# Nanobody substitutions against a Staphylococcus GNAT family N-acetyltransferase

The target is a GNAT family N-acetyltransferase from Staphylococcus.

Target sequence: MFEKVDVIDSALLDLLLLANPSKELLLEHLESGECFIYKNNFEVLGCYVLKEINKNRVELLDIAVSENKQGLGIGKKLLSHLFNYVKKSGYAEIIVGTGISSI

Starting nanobody, numbered sequentially: EVQLVESGGGTVQPGGSLRLSCEVSGTLFRLIELGWDRQAPGKQRELVATIFSNGLQFYADSVKGRFAISRDKDKNTVYLEMNNLKPEDTAVYYCDVYTYNPRTGSYSDSWGQGTQVTVSS

Predicted complex (target, then binder):
Amino acid sequence: MFEKVDVIDSALLDLLLLANPSKELLLEHLESGECFIYKNNFEVLGCYVLKEINKNRVELLDIAVSENKQGLGIGKKLLSHLFNYVKKSGYAEIIVGTGISSI
Amino acid sequence: EVQLVESGGGTVQPGGSLRLSCEVSGTLFRLIELGWDRQAPGKQRELVATIFSNGLQFYADSVKGRFAISRDKDKNTVYLEMNNLKPEDTAVYYCDVYTYNPRTGSYSDSWGQGTQVTVSS
Repeated sequence: MFEKVDVIDSALLDLLLLANPSKELLLEHLESGECFIYKNNFEVLGCYVLKEINKNRVELLDIAVSENKQGLGIGKKLLSHLFNYVKKSGYAEIIVGTGISSI
Repeated sequence: EVQLVESGGGTVQPGGSLRLSCEVSGTLFRLIELGWDRQAPGKQRELVATIFSNGLQFYADSVKGRFAISRDKDKNTVYLEMNNLKPEDTAVYYCDVYTYNPRTGSYSDSWGQGTQVTVSS
């Protein structure tokens, strides 16, 4: 189950720090972007942070899978949701690291 | 320079409520977050709750569901509603602000003098 997050708890913050161990940069990413989580009925399994650059372009700032849930295809589920969300939102391009990808 | 003035502390019985206020003045540049820390005697300072400039919120597990943070942009004031207070919530509460200065590329963390909250029967 995917959802956009408006409130962060300690567990989610710890998961985000796995993706970005620089607390200063992580706080800036959270202020400037949107955080999404993938969860089941019991826990958060993964998350990502996405920032709008302009009307056509977004940037993936952070992505993480819970340490005890790696190797279960959760990373692929996060990316699929991300691409679908970005396409439905009308963006044409995603920046991942230093690359730009057309949608 | 940023100045923060906390108010609203006091003594209450267990189960009581308080509302903390923090007036923020000065040059903020790019505001990232406003929030509340606390420090009990003999304990380390801990983060309680924050609100980001985009409205994202954080709560420590010990206060989640009992405390609520909010912001009045017009008055440049941040609030902490504290409900169902417990003796463990007894501490000095500090308002803090975290900013980014794009001219220097520097982050800044500032906080006030604190306000005492005491929960005792």

Every structure and binding change here is a computational prediction, not an experimental observation.

## Around the target's Glu28 and Asp6

Can we order R30S+L56F without worrying about losing binding?

Result: No, predicted binding drops sharply. In the starting nanobody, CDR1's Arg30 forms salt bridges with the target's Glu28 and Glu31, while CDR2's Leu56 packs against the target's Asp6, Ile8 and Leu30. The mutant has no reliable pose. Lost charge pairing, a bulkier ring or both could be responsible.

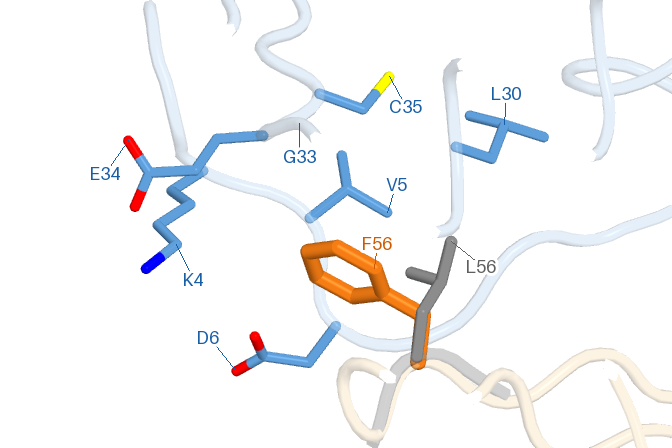
L56F overlaid on the earlier pose near Asp6 and Leu30, with the old side chain gray, the new one orange and target residues blue. Throughout, dashed lines are the polar contacts of just the one model drawn; some don't hold up in repeat predictions, and the text doesn't count them.

Our budget covers only mutants that improve binding. Does Y107F qualify?

Result: It doesn't; predicted binding is flat. Tyr107 in CDR3 rests on the target's Glu24 and hydrogen-bonds to Glu28. Phenylalanine gives up that bond but packs against both glutamates, so the hydroxyl seems dispensable. We keep the starting design.

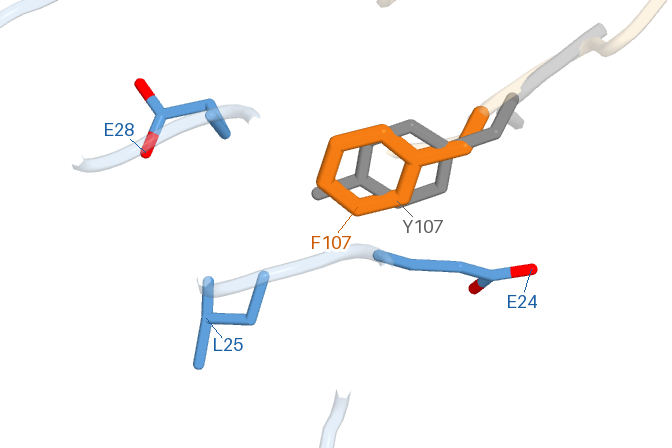
Y107F beside the target's Glu24, Leu25 and Glu28.

Would Q57L be a gain or a loss for binding?

Result: A predicted loss. CDR2's Gln57 makes backbone-to-backbone hydrogen bonds with the target's Asp6 and Ile8 and packs against Val7. Leucine does all the same things, so the contacts do not explain the drop.

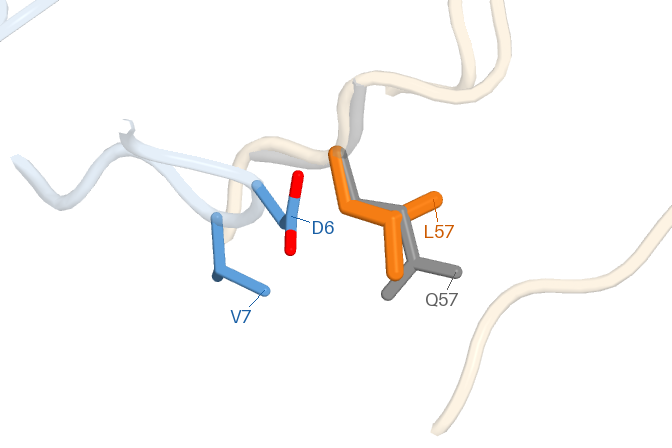
Q57L beside the target's Asp6 and Val7.

## The target's Leu27 and Ile8 patches

Is Y98L safe to order without losing binding?

Result: Yes, binding is predicted to improve. Tyr98 in CDR3 packs against the target's Leu27, whereas leucine reaches both Leu27 and Glu24. Elsewhere, the nanobody's Ile32 and Tyr107 gain packing on the target's Glu28, and its Phe58 on Ser10. The smaller side chain may let the surfaces settle closer. This mutant becomes the best design so far.

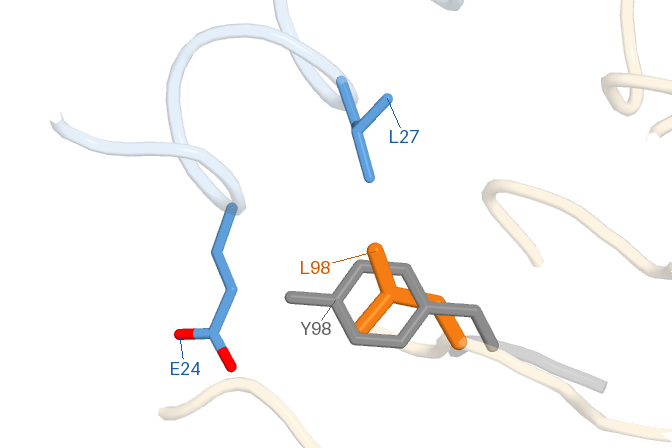
Y98L beside the target's Glu24 and Leu27.

If we pay only for improvements, does F52P+L98G qualify?

Result: It doesn't; predicted binding falls far below the best design so far. CDR2's Phe52 covers the target's Leu27, Leu30 and Glu31, and the nanobody's Leu98 also meets Leu27. The mutant cannot be placed with confidence. Together the substitutions probably strip nonpolar cover from this helix, and either could disturb the nanobody's backbone.

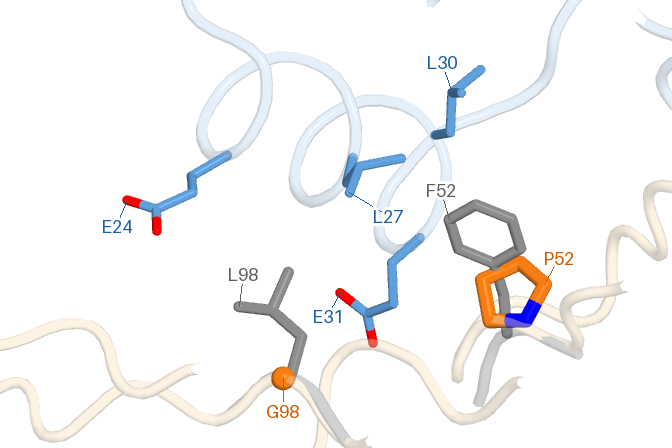
F52P+L98G overlaid on the earlier pose near the target's Glu24, Leu27, Leu30 and Glu31.

Is F58E a gain or a loss?

Result: A large predicted loss. Phe58 in CDR2 lies against the target's Ile8, Asp9, Ser10 and Leu13, and glutamate leaves no dependable pose. A carboxylate is probably a poor partner both for the two hydrophobic residues and for the negatively charged Asp9.

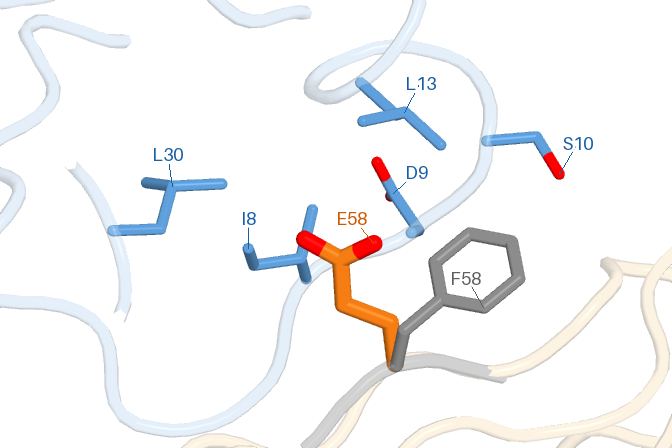
F58E overlaid on the earlier pose near the target's Ile8, Asp9, Ser10 and Leu13.

## Along the target helix from Glu24 to Glu31

Can we order E33D+Y107F and expect to keep binding?

Result: Yes, predicted binding improves. CDR1's residue 33 only grazes the target's Leu27, as glutamate or aspartate. The nanobody's Phe107 keeps tyrosine's packing on the target's Glu24 and Glu28, without the hydrogen bond. Y107F alone was neutral, which points toward E33D, but that test preceded Y98L, and the contacts offer no clear explanation. Both substitutions join Y98L in the best design so far.

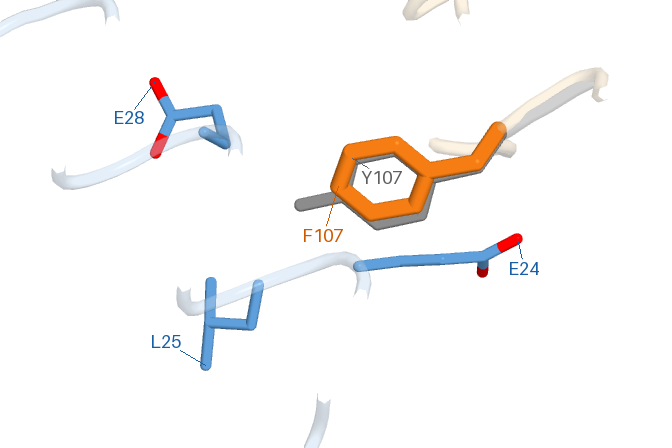
Y107F beside the target's Glu24, Leu25 and Glu28.

Does F52W+S53H earn a place in a budget reserved for gains?

Result: It doesn't; predicted binding goes down steeply. In CDR2, Trp52 keeps phenylalanine's packing partners and adds a hydrogen bond to the backbone of the target's Leu27. His53 touches the target's Glu31 but loses serine's hydrogen bond to it. The pose shifts, suggesting that the larger side chains do not fit the original arrangement together.

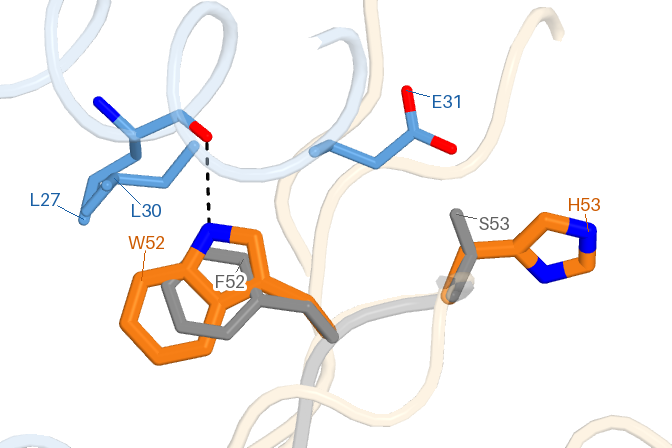
F52W+S53H beside the target's Leu27, Leu30 and Glu31.

## CDR2 and the target's Asp6 to Leu13 stretch

Would R30N+F58L bring a gain or a loss?

Result: A heavy loss in predicted binding, with no trustworthy pose. The nanobody's Arg30 pairs with the target's Glu28 and Glu31, which neutral asparagine cannot do electrostatically. Leucine is hydrophobic but lacks the flat face that Phe58 presents to the target's Ile8, Asp9 and Leu13. We cannot separate the two effects.

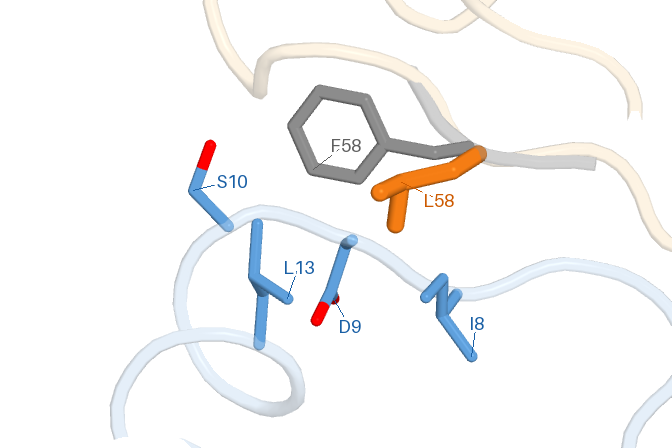
F58L overlaid on the earlier pose near the target's Ile8, Asp9 and Leu13.

Could we order F58M+F107W without risking binding?

Result: No, binding is expected to drop sharply, and the pose becomes uncertain. Flexible methionine replaces the nanobody's ring on the target's Ile8 and Leu13, while tryptophan enlarges the ring on Glu24 and Glu28. Either could spoil the fit.

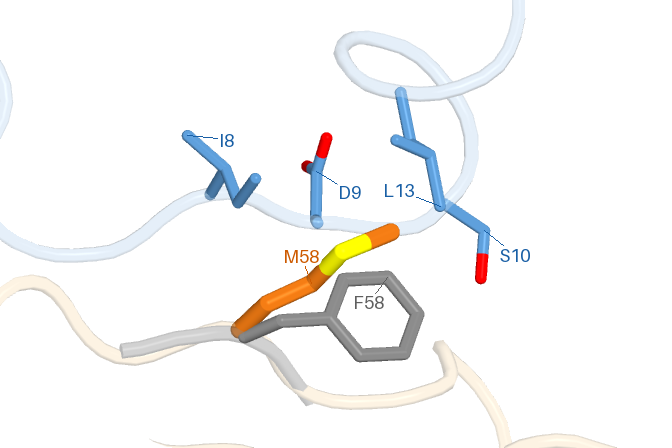
F58M overlaid on the earlier pose near the target's Ile8, Asp9 and Leu13.

With funds only for better binders, does L34T+Q57L qualify?

Result: It doesn't; predicted binding stays about level. CDR1's residue 34 has no persistent target contact either way. The nanobody's Leu57 keeps the backbone bonds and packs on the target's Val7, which Gln57 no longer does in the best design so far. The nanobody's Tyr100 also gains contact with the target's Glu28. These additions bring no net benefit, and neither substitution is kept.

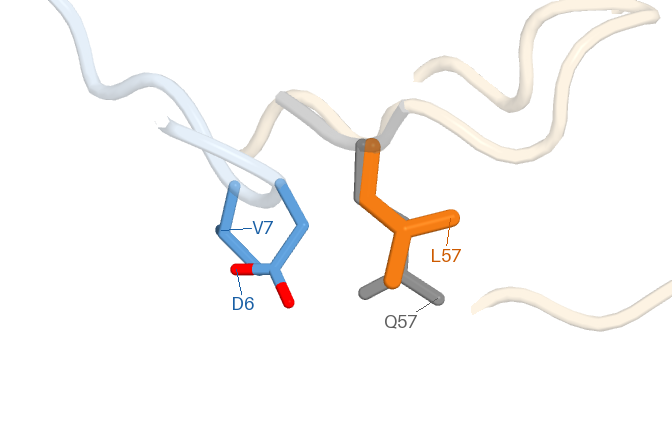
Q57L beside the target's Asp6 and Val7.

Gain or loss: what does D33W+L56N do?

Result: A large predicted loss, with no well-defined pose. Tryptophan adds bulk where the nanobody's Asp33 only brushes the target's Leu27. Asparagine puts a polar amide where Leu56 meets the target's Asp6, Ile8 and Leu30. Both crowding and lost hydrophobic packing are plausible.

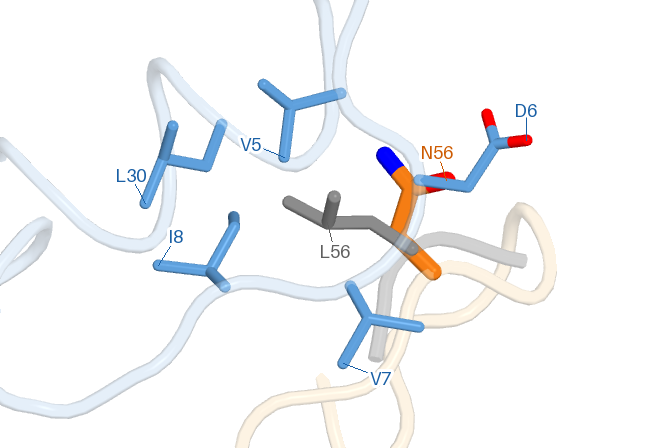
L56N near the target's Asp6, Ile8 and Leu30.

Can F58H+F107M be ordered with no fear for binding?

Result: No, predicted binding falls steeply, and no convincing pose emerges. Histidine keeps a ring at the nanobody's position 58, but a smaller, more polar one to face the target's Ile8 and Leu13. Methionine removes the ring from Glu24 and Glu28. Every replacement of Phe58 has fared badly, although only F58E stands alone.

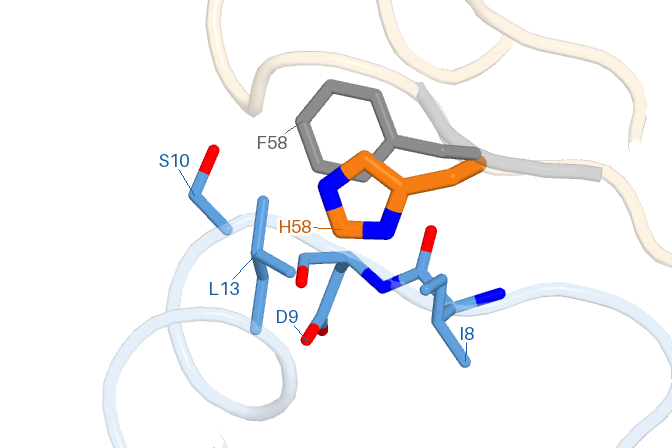
F58H overlaid on the earlier pose near the target's Ile8, Asp9 and Leu13.

Does L56V qualify if we buy only improvements?

Result: It doesn't; predicted binding drops a long way. The nanobody's Leu56 reaches the target's Asp6, Ile8 and Leu30, whereas valine gives no reliable pose. Valine is also hydrophobic, but it is shorter and branches nearer the backbone, so reach and shape appear to matter here.

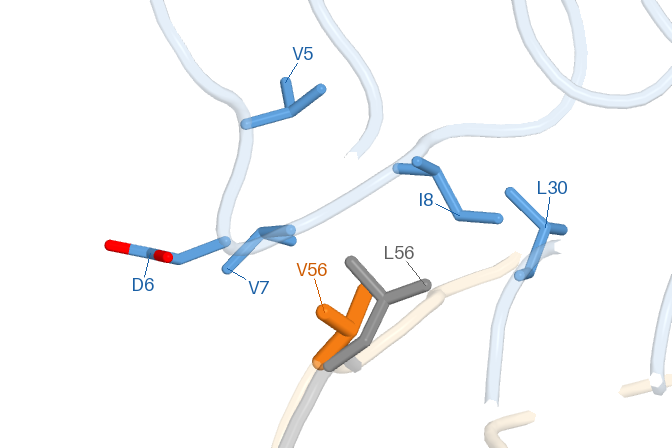
L56V overlaid on the earlier pose near the target's Asp6, Ile8 and Leu30.

Would N54G+L56Y count as a gain or a loss?

Result: A major predicted loss, with the pose unresolved. CDR2's Asn54 hydrogen-bonds to the backbone of the target's Leu30 and Glu31, and glycine has no side chain to do so. Tyrosine may also be too big for Leu56's niche beside the target's Ile8 and Leu30. Neither can be blamed individually.

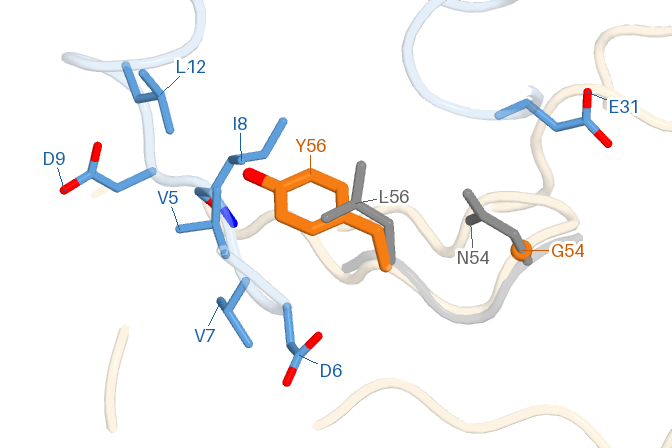
N54G+L56Y overlaid on the earlier pose near the target's Asp6, Ile8 and Glu31.

Is binding safe if we order I32S+Y59R?

Result: No, it is predicted to weaken greatly, and the model finds no secure placement. CDR1's Ile32 packs against the target's Leu27, Glu28 and Glu31, a surface serine is probably too small to cover. CDR2's Tyr59 rests on the target's Val7 and makes a backbone bond with Ile8. Arginine could in principle keep that bond, but may pack less well.

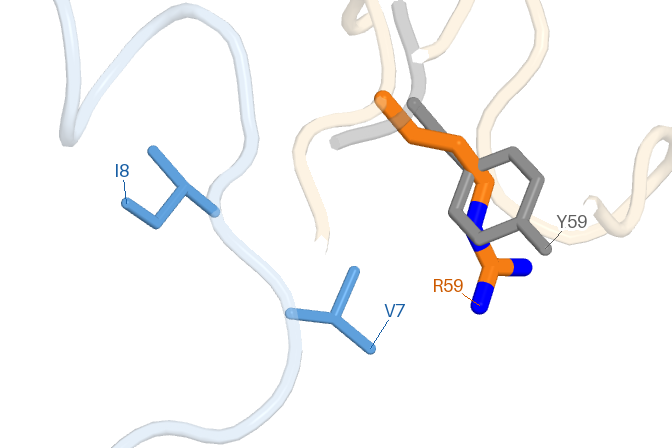
Y59R near the target's Val7 and Ile8.

On a gains-only budget, does L56N by itself qualify?

Result: It doesn't; predicted binding collapses, with no credible pose. Asparagine is close to leucine in size, so its polarity probably ill suits the target's Ile8 and Leu30. This substitution is enough to account for the D33W+L56N result, leaving the effect of D33W unknown.

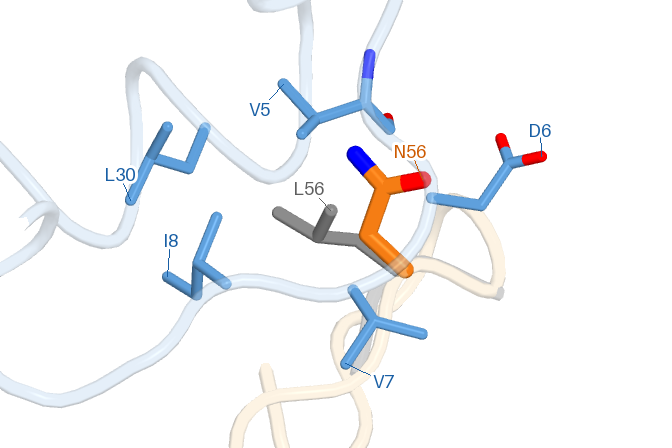
L56N overlaid on the earlier pose near the target's Asp6, Ile8 and Leu30.

## The target's Val7 and the helix face

Would Q57L+Y100K be a gain or a loss?

Result: A predicted gain. CDR3's Tyr100 has no lasting target contact, but lysine packs against the target's Glu28 and forms a salt bridge with it. The nanobody's Leu57 keeps its backbone bonds and adds packing on the target's Val7. Since Q57L brought no benefit in earlier mutants, the new charge pair is the likelier cause, though Y100K is never tested alone. Both substitutions enter the best design so far.

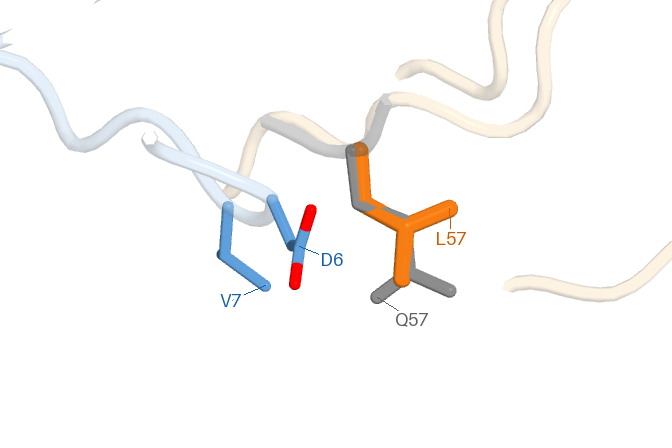
Q57L beside the target's Asp6 and Val7.

Can we order F52Y+L57M without worrying about binding?

Result: No, predicted binding drops sharply. The nanobody's Tyr52 still packs on the target's Leu27, Leu30 and Glu31, and Met57 keeps the backbone bonds and the Val7 contact. The contacts therefore do not explain the loss. Burying a hydroxyl near the target's leucines is one possible cost.

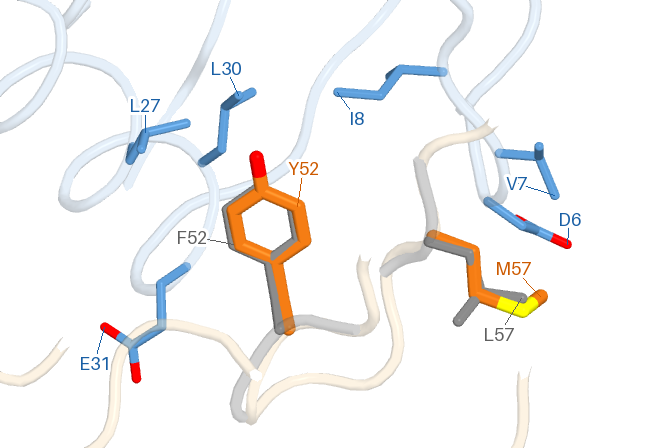
F52Y+L57M beside the target's Val7, Leu27, Leu30 and Glu31.

## What the target asks of a binder

The best design overall carries E33D+Q57L+Y98L+Y100K+F107 in place of Tyr107. It has a confidently modelled interface and far better predicted binding than the starting nanobody.

Final sequence: EVQLVESGGGTVQPGGSLRLSCEVSGTLFRLIDLGWDRQAPGKQRELVATIFSNGLLFYADSVKGRFAISRDKDKNTVYLEMNNLKPEDTAVYYCDVLTKNPRTGSFSDSWGQGTQVTVSS

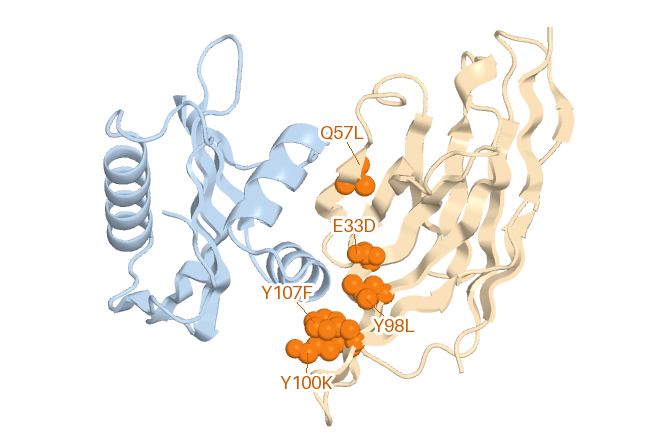
The final complex, with the target pale blue, the nanobody pale orange and the side chains that differ from the start as orange spheres.

The predictions favor closely fitted hydrophobic side chains on the target's Ile8, Leu13, Leu27 and Leu30. On the nanobody, that means Leu56 and Phe58, supported by Phe52 and Ile32, with leucine preferred over tyrosine at 98. Residues 57 and 59 hold the target's Asp6 to Ile8 stretch through backbone hydrogen bonds, and leucine at 57 shows no benefit of its own.

Around the acidic helix, the favored design places positive charge at Arg30 and Lys100, small hydrogen-bonding side chains at Ser53 and Asn54, and Phe107 against the target's Glu24, Leu25 and Glu28. It also carries Asp33, whose role remains unexplained.

The clearest predicted warnings are against shortening Leu56 or making it polar, and against putting an acid at 58. Replacing Arg30 or Phe52, or giving up the six-membered ring at 107, also looks risky, although that evidence comes only from paired substitutions.